The target was a response regulator from Sphingomonadales, possibly a single domain of it.

Target sequence: MGRIIYAEDDEIVAQVVIDALMKAGHAVGWLPDGEEALRAMQFRAPDLAILDQMMPSMNGGLVMREMRVTPSLVSVPILMLTAIDAQESEKIAFFEGADDYMTKPFDADELVFRAEELMMQKMRRAHPQTLNR

Starting sequence of the 80-residue minibinder: SVTPSEKAGFKSARQQFVPIMREYKETGDMDAFAEKARAIVDGLPPDIKETVRIGLSFLESDMHSIKNEEQLDVLLAGFQ

Backbone model:
């Protein structure tokens, strides 16, 4: 089971996602903005970060970039959530350097599936080789 | 899934953005950046063009949100 940091400013959306992730057996630390999420991760690195791309104080993209230059966070998988219709999310994730992207609105069960897939991929890497950076 | 050709194209596109981001760091000229970035996208192969155009819109949003030069260096590092 994983420890997840989830950055989302919409409390109603956040509760739906938290409930789904907790039902799947994960520990979830929800924070309403990117600066608080980054500070929480710097204090204790999670197994996964789920970041809303657009947030009031610090956009998810900048949070992601900060994680990639922070040694304790550089290998933490990142699932980005976006309001932009990001068809072919795998290609966008590869170009941006995120591990996956999902378009809002999303199915909470699909989010859980992708979150678990990302955490599983990290655990399988004995000596990381960046294939999808 | 992303093909090897597409991966090479995405990496090449990222490398083309690096020098114009460095120019922006020196000049602060967002209009010049946007013009050059659009020209880069327009010249890309059809199979990656739309994805990179979306990525450019994300980059521009991030560049507008930065508060200092250090954060711009962080964005730049993500393209290298």
């Amino acid at each position: 089971m994983g420890r997840i940091i989830y950055a989302e400013d919409d409390e109603i959306v956040a509760q739906v996602v938290i409930d789904a992730l907790m039902k799947a057996g994960h520990a979830v630390g929800w924070l309403p903005d990117g600066e608080e999420a980054l500070r929480a991760m710097q204090f204790r690195a999670p197994d996964l970060a789920i970041l809303d791309q657009m947030m009031p104080s610090m956009n998810g993209g900048l949070v992601m970039r900060e994680m990639r230059v922070t040694p304790s966070l550089v290998s933490v998988p990142i699932l980005m959530l976006t309001a932009i219709d990001a068809q072919e999310s795998e290609k966008i994730a590869f170009f941006e350097g995120a591990d996956d992207y999902m378009t809002k609105p999303f199915d909470a069960d699909e989010l859980v599936f992708r979150a678990e897939e990302l955490m599983m991929q990290k655990m399988r890497r004995a000596h990381p080789q960046t294939l999808n950076r | 899934s992303v093909t090897p050709s597409e991966k090479a194209g995405f990496k090449s596109a990222r490398q083309q953005f690096v020098p114009i981001m460095r120019e922006y760091k020196e000049t602060g000229d967002m209009d010049a950046f946007a013009e050059k970035a659009r020209a880069i996208v327009d010249g890309l192969p059809p199979d990656i063009k739309e994805t990179v155009r979306i990525g450019l819109s994300f980059l521009e949003s991030d560049m507008h949100s930065i508060k200092n030069e250090e954060q711009l260096d962080v964005l730049l590092a993500g393209f290298q």

All structures and binding effects were predicted computationally rather than measured.

For the first candidate, V74A/G78S, predicted binding moved downward. Both substitutions lay in binder helix 4, where V74 had packed against target R65 and E66. In a shifted pose, A74 met target V69, P71 and V74 instead, and S78 reached target R68. Binder T51 gained a hydrogen bond to target E88, but binder S1 lost its bond to target E90. With so much rearranged, neither substitution could be blamed alone, and the starting design remained the parent.

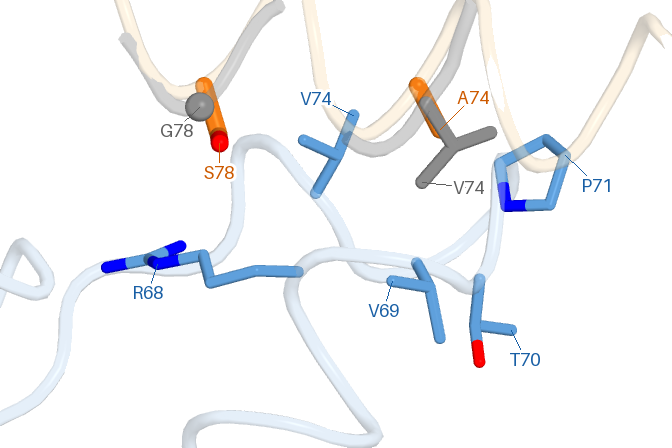
V74A/G78S beside target R68, V69, P71 and V74, with the old binder laid onto the new pose (old side chains gray, new ones orange, target residues blue). In every panel, a dashed line is a polar contact in that particular model; the text follows the consensus of the predictions, so the two can differ.

The A37G/S65K candidate was predicted to be strongly detrimental. Binder A37, in helix 2, had made no lasting target contact, and S65, in helix 3, had only grazed target N59, yet the candidate could not be placed reliably. The contacts did not explain this, although glycine may have destabilized helix 2.

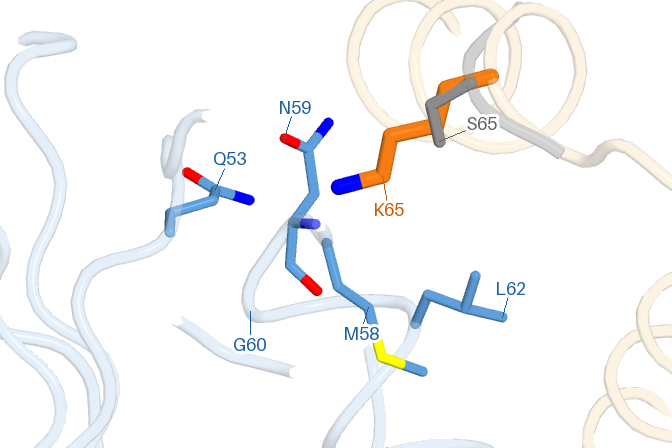
S65K, laid onto the parent's pose, near target M58, N59 and G60.

Introducing V74A/F79Y lowered predicted binding. In the parent's helix 4, V74 rested against target R65 and E66, while F79 lay at the edge of target R65 and F95. No dependable pose emerged, so the cost of shortening one side chain could not be separated from that of adding a hydroxyl to the other.

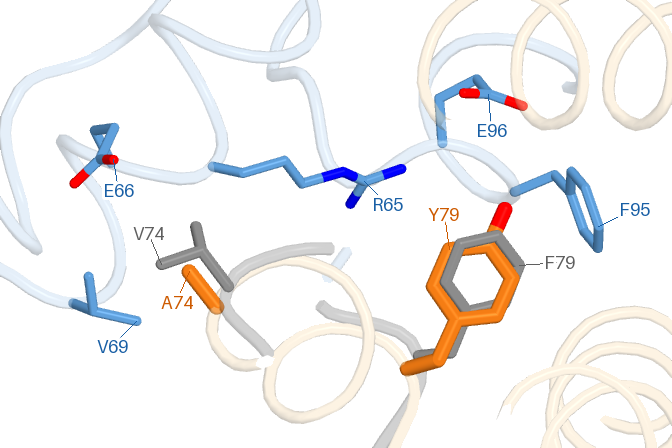
V74A/F79Y, laid onto the parent's pose, near target R65, E66 and F95.

With E6D/F58Y, computed binding fell sharply. Binder E6, in helix 1, had formed a salt bridge with target K91, and F58, in helix 3, had packed against target Q53, I84, E96 and Y101. The new pose was uncertain, but the shorter aspartate may have reached the lysine poorly, or the tyrosine may have crowded its site.

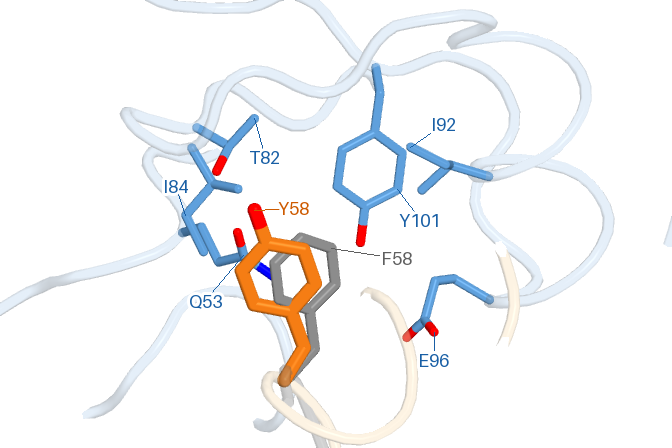
F58Y, laid onto the parent's pose, among target Q53, I84, E96 and Y101.

The computed verdict on F58H/D62T, both in helix 3, was beneficial. Where phenylalanine had offered only packing, H58 hydrogen-bonded to target R65 and E96, suggesting that a smaller, polar ring suited this charged patch. Binder D62 had lain against target G61, whereas T62 merely brushed target R65 and V69. The pose also shifted: binder K67 lost its salt bridge to target E35, T51 gained a hydrogen bond to target E88, and helix 4 met target P71. Both substitutions were carried into the new parent, their separate contributions unknown.

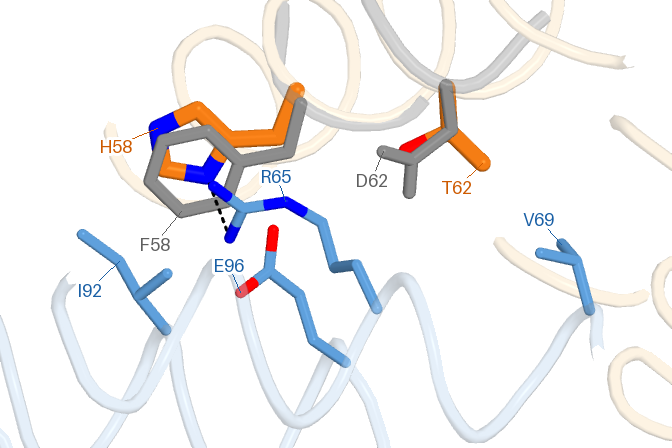
F58H/D62T near target R65, V69 and E96, with the old binder laid onto the new pose.

Introducing E6Y/H58D greatly reduced predicted binding and left no trustworthy pose. Tyrosine could not preserve the salt bridge from binder E6 to target K91. Aspartate, meanwhile, put a negative charge where H58 had bonded to target E96, plausibly turning attraction into repulsion.

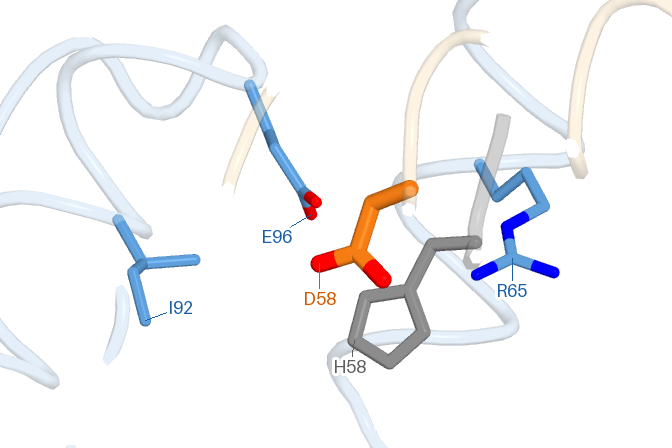
H58D with target R65, I92 and E96.

For F10I/V74A, the direction of predicted binding was upward. Both smaller side chains kept their predecessors' partners: I10, in helix 1, lay against target K91, F94 and F95, and A74 against target V69, P71 and V74. Binder L75 gained a backbone-to-backbone hydrogen bond with target R68, and F79 settled onto target F95, although H58 lost its bond to target R65. Reduced bulk may have allowed a closer approach. V74A had featured in two poorer candidates, so its value may have depended on the pose or the accompanying substitution. This candidate became the parent.

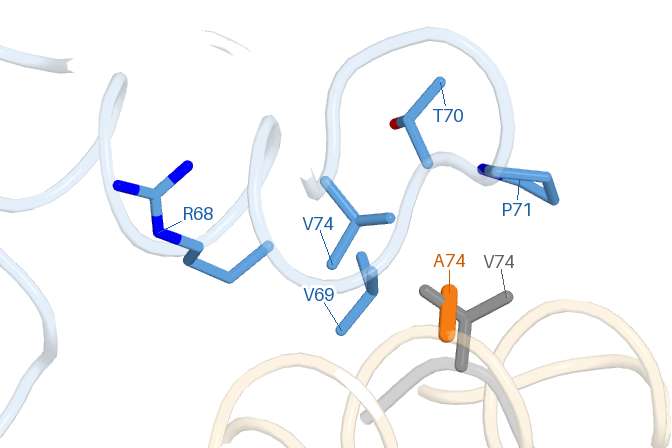
V74A against target R68, V69, P71 and V74.

The R14Q/A74L candidate was predicted to be inconsequential and was not retained. In helix 1, Q14 packed against target F95 and hydrogen-bonded to its backbone just as arginine had, suggesting that the charge was dispensable. Binder L74 added a contact with target T70. Elsewhere, gains such as a restored bond from H58 to target R65 may have been offset by loss of the bond from L75 to target R68.

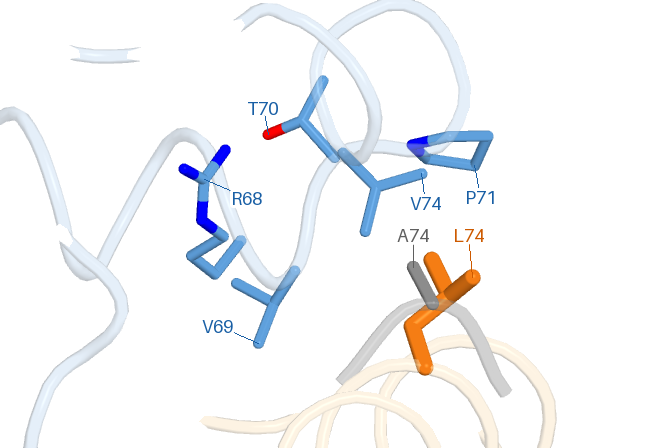
A74L against target V69, T70, P71 and V74.

Introducing K7P/T62Y weakened modelled binding severely. Binder K7 had packed against target F94, and T62 had sat just within reach of target R65 and V69. Without a reliable pose the cause remained conjectural: proline probably distorted helix 1, and tyrosine may have been too large for its place in helix 3.

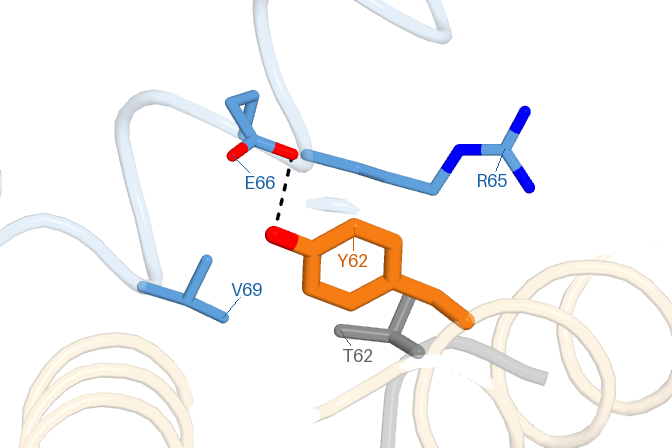
T62Y near target R65, E66 and V69.

With K7G/E70R, predicted binding went down. Binder K7 had rested on target F94 and E70 on target P71, and both contacts dwindled to a glancing touch. Glycine lacked the hydrocarbon stretch with which lysine could cover an aromatic ring and may also have loosened helix 1, though the charge reversal in helix 4 could have contributed too.

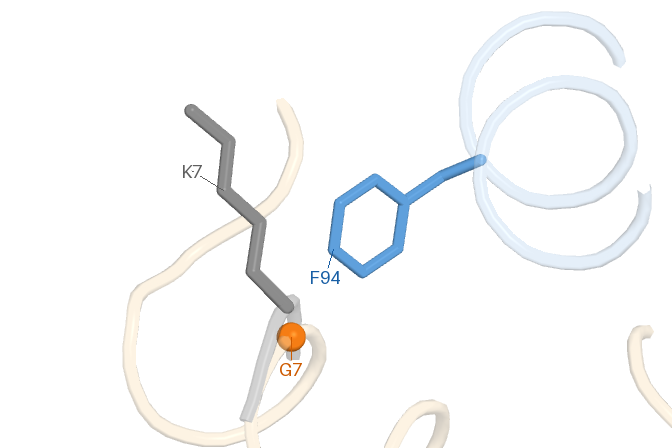
K7G beside target F94.

The prediction for I10Y/F79I was markedly unfavorable. Binder Y10 still met target K91 and F95 but lost the contact that isoleucine had made with target F94. Binder I79, unlike phenylalanine, no longer held onto target F95. Poorer coverage of these neighboring aromatic rings was a likely cause.

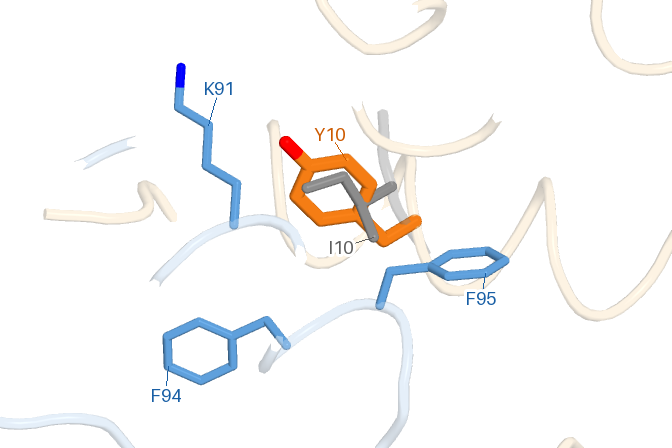
I10Y with target K91, F94 and F95.

Introducing G55W/A74F cut computed binding steeply, and the binder could not be positioned with confidence. Binder G55, in helix 3, had skimmed target F95, while A74 had fitted against target V69, P71 and V74. Large rings at these two small positions may have held the helices away from the target.

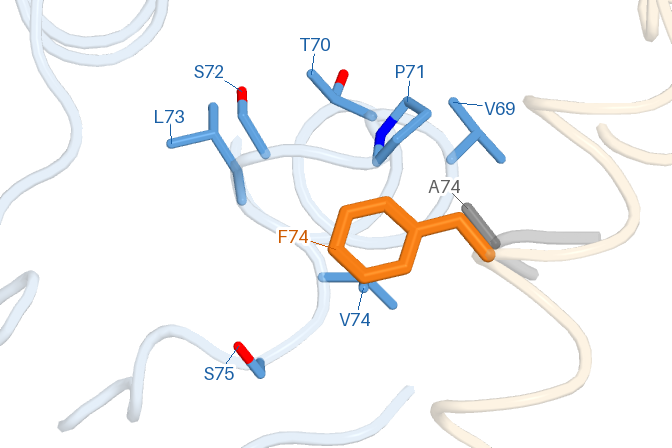
A74F, laid onto the parent's pose, near target V69, P71 and V74.

For D47E/F79W, predicted binding showed no clear movement, and the parent was kept. Binder D47, in a loop, had scarcely reached target K91, whereas E47 made a backbone hydrogen bond to it, with no evident net benefit. Binder W79 lay on target F95 as phenylalanine had, suggesting room for a larger ring.

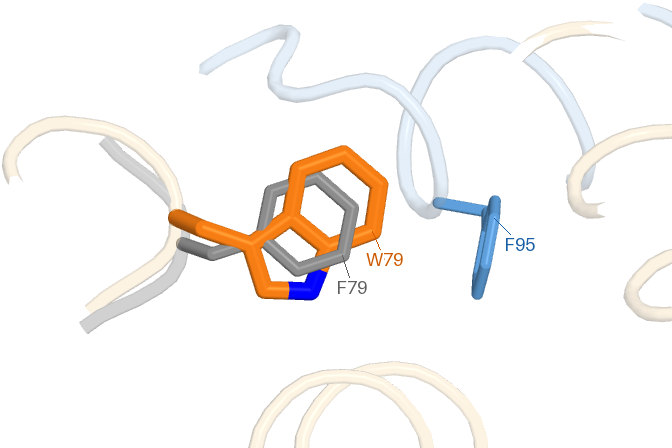
F79W beside target F95.

The K7L candidate was predicted to be beneficial and became the parent. Leucine packed against target F94, as lysine had. Because this substitution was made alone, the gain could be assigned to it. A helix-favoring, nonpolar side chain probably covered the ring better than a flexible, charged one, in keeping with the poor results of the candidates bearing glycine or proline here.

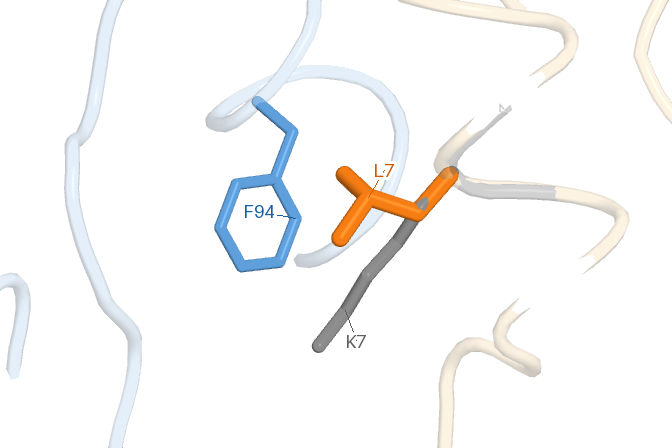
K7L beside target F94.

Introducing F79Y left predicted binding essentially intact, and the substitution was not adopted. Binder Y79 touched target F95 only lightly, where phenylalanine had packed against it. The added hydroxyl appeared to be tolerated but to offer nothing beside this nonpolar partner.

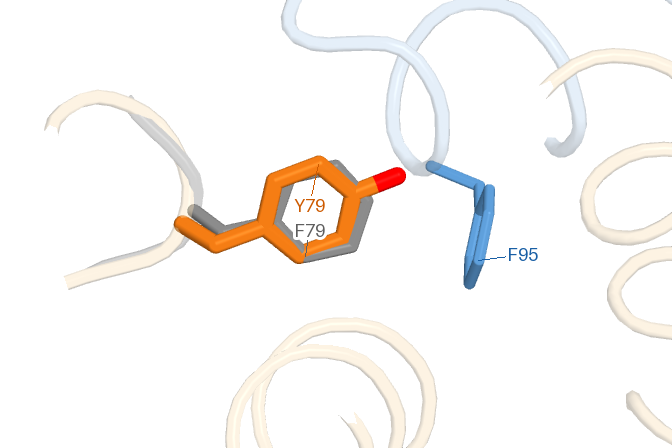
F79Y beside target F95.

With A77K/G78S, modelled binding rose, and both substitutions were carried forward. Near the end of helix 4, A77 had lacked a stable contact and G78 had only grazed target V74. Now K77 packed against target V74 and S78 against target R68, which probably extended the interface. G78S had been part of a poorer candidate on the starting design, so its own contribution remained unresolved.

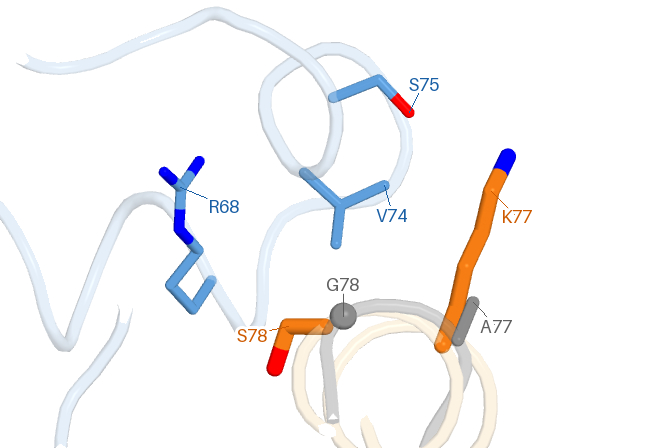
A77K/G78S near target R68, V74 and S75.

The computed verdict on E6G/H58D was strongly detrimental. Binder G6 lost the salt bridge to target K91 and made no lasting contact. Binder D58 still packed against target R65, but its carboxylate sat close to that of target E96, to which histidine had hydrogen-bonded. As with E6Y/H58D, a lost attraction and an added repulsion were both plausible causes.

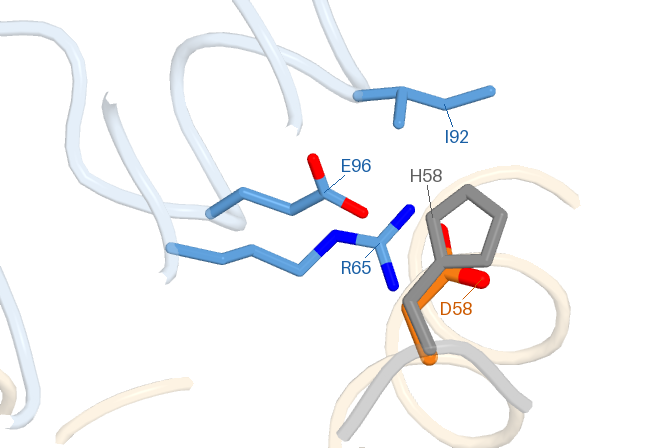
H58D near target R65, I92 and E96.

The best design overall was therefore the parent produced by A77K/G78S. It carried K7L/F10I/F58H/D62T/V74A/A77K/G78S, had a confidently modelled interface and was predicted to bind far better than the starting design.

Final sequence: SVTPSELAGIKSARQQFVPIMREYKETGDMDAFAEKARAIVDGLPPDIKETVRIGLSHLESTMHSIKNEEQLDALLKSFQ

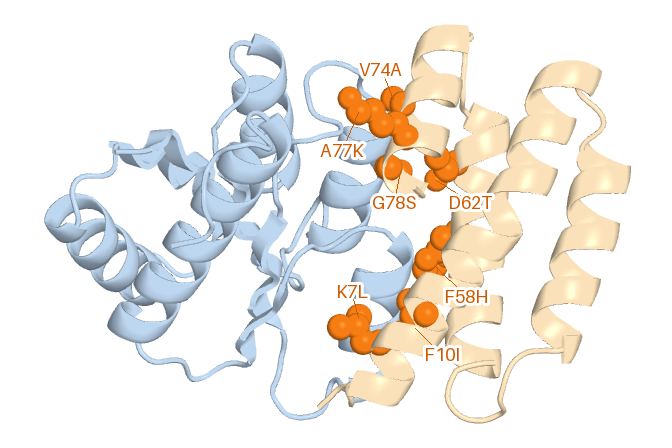
The final complex, with the target pale blue, the binder pale orange and side chains that differ from the start shown as orange spheres.

Taken together, the predictions favored a binder that covered target F94 and F95 with nonpolar side chains. Binder V2, L7 and I10 served the first ring, and I10, F17, V52 and F79 the second, with leucine at position 7 the only improvement traced to a single substitution. Binder position 79 tolerated each aromatic residue tried, and either arginine or glutamine at position 14 could bond to the backbone of target F95.

Around this patch, the favored design matched polar groups, pairing binder E6 with target K91, binder T51 with target E88, and binder H58 with target E96. Helix 4 lay along target R68, V69, P71 and V74, with alanine or leucine accepted at binder position 74, a backbone hydrogen bond from L75, and further packing from K77 and S78.

The features to avoid were inferred from paired substitutions and were accordingly less certain. The predictions disfavored an acid at binder position 58 together with loss of E6, glycine or proline at helical position 7, and large aromatic rings at positions 55, 62 and 74. They also disfavored tyrosine at position 10 combined with isoleucine at 79, which left the target's two phenylalanines less well covered.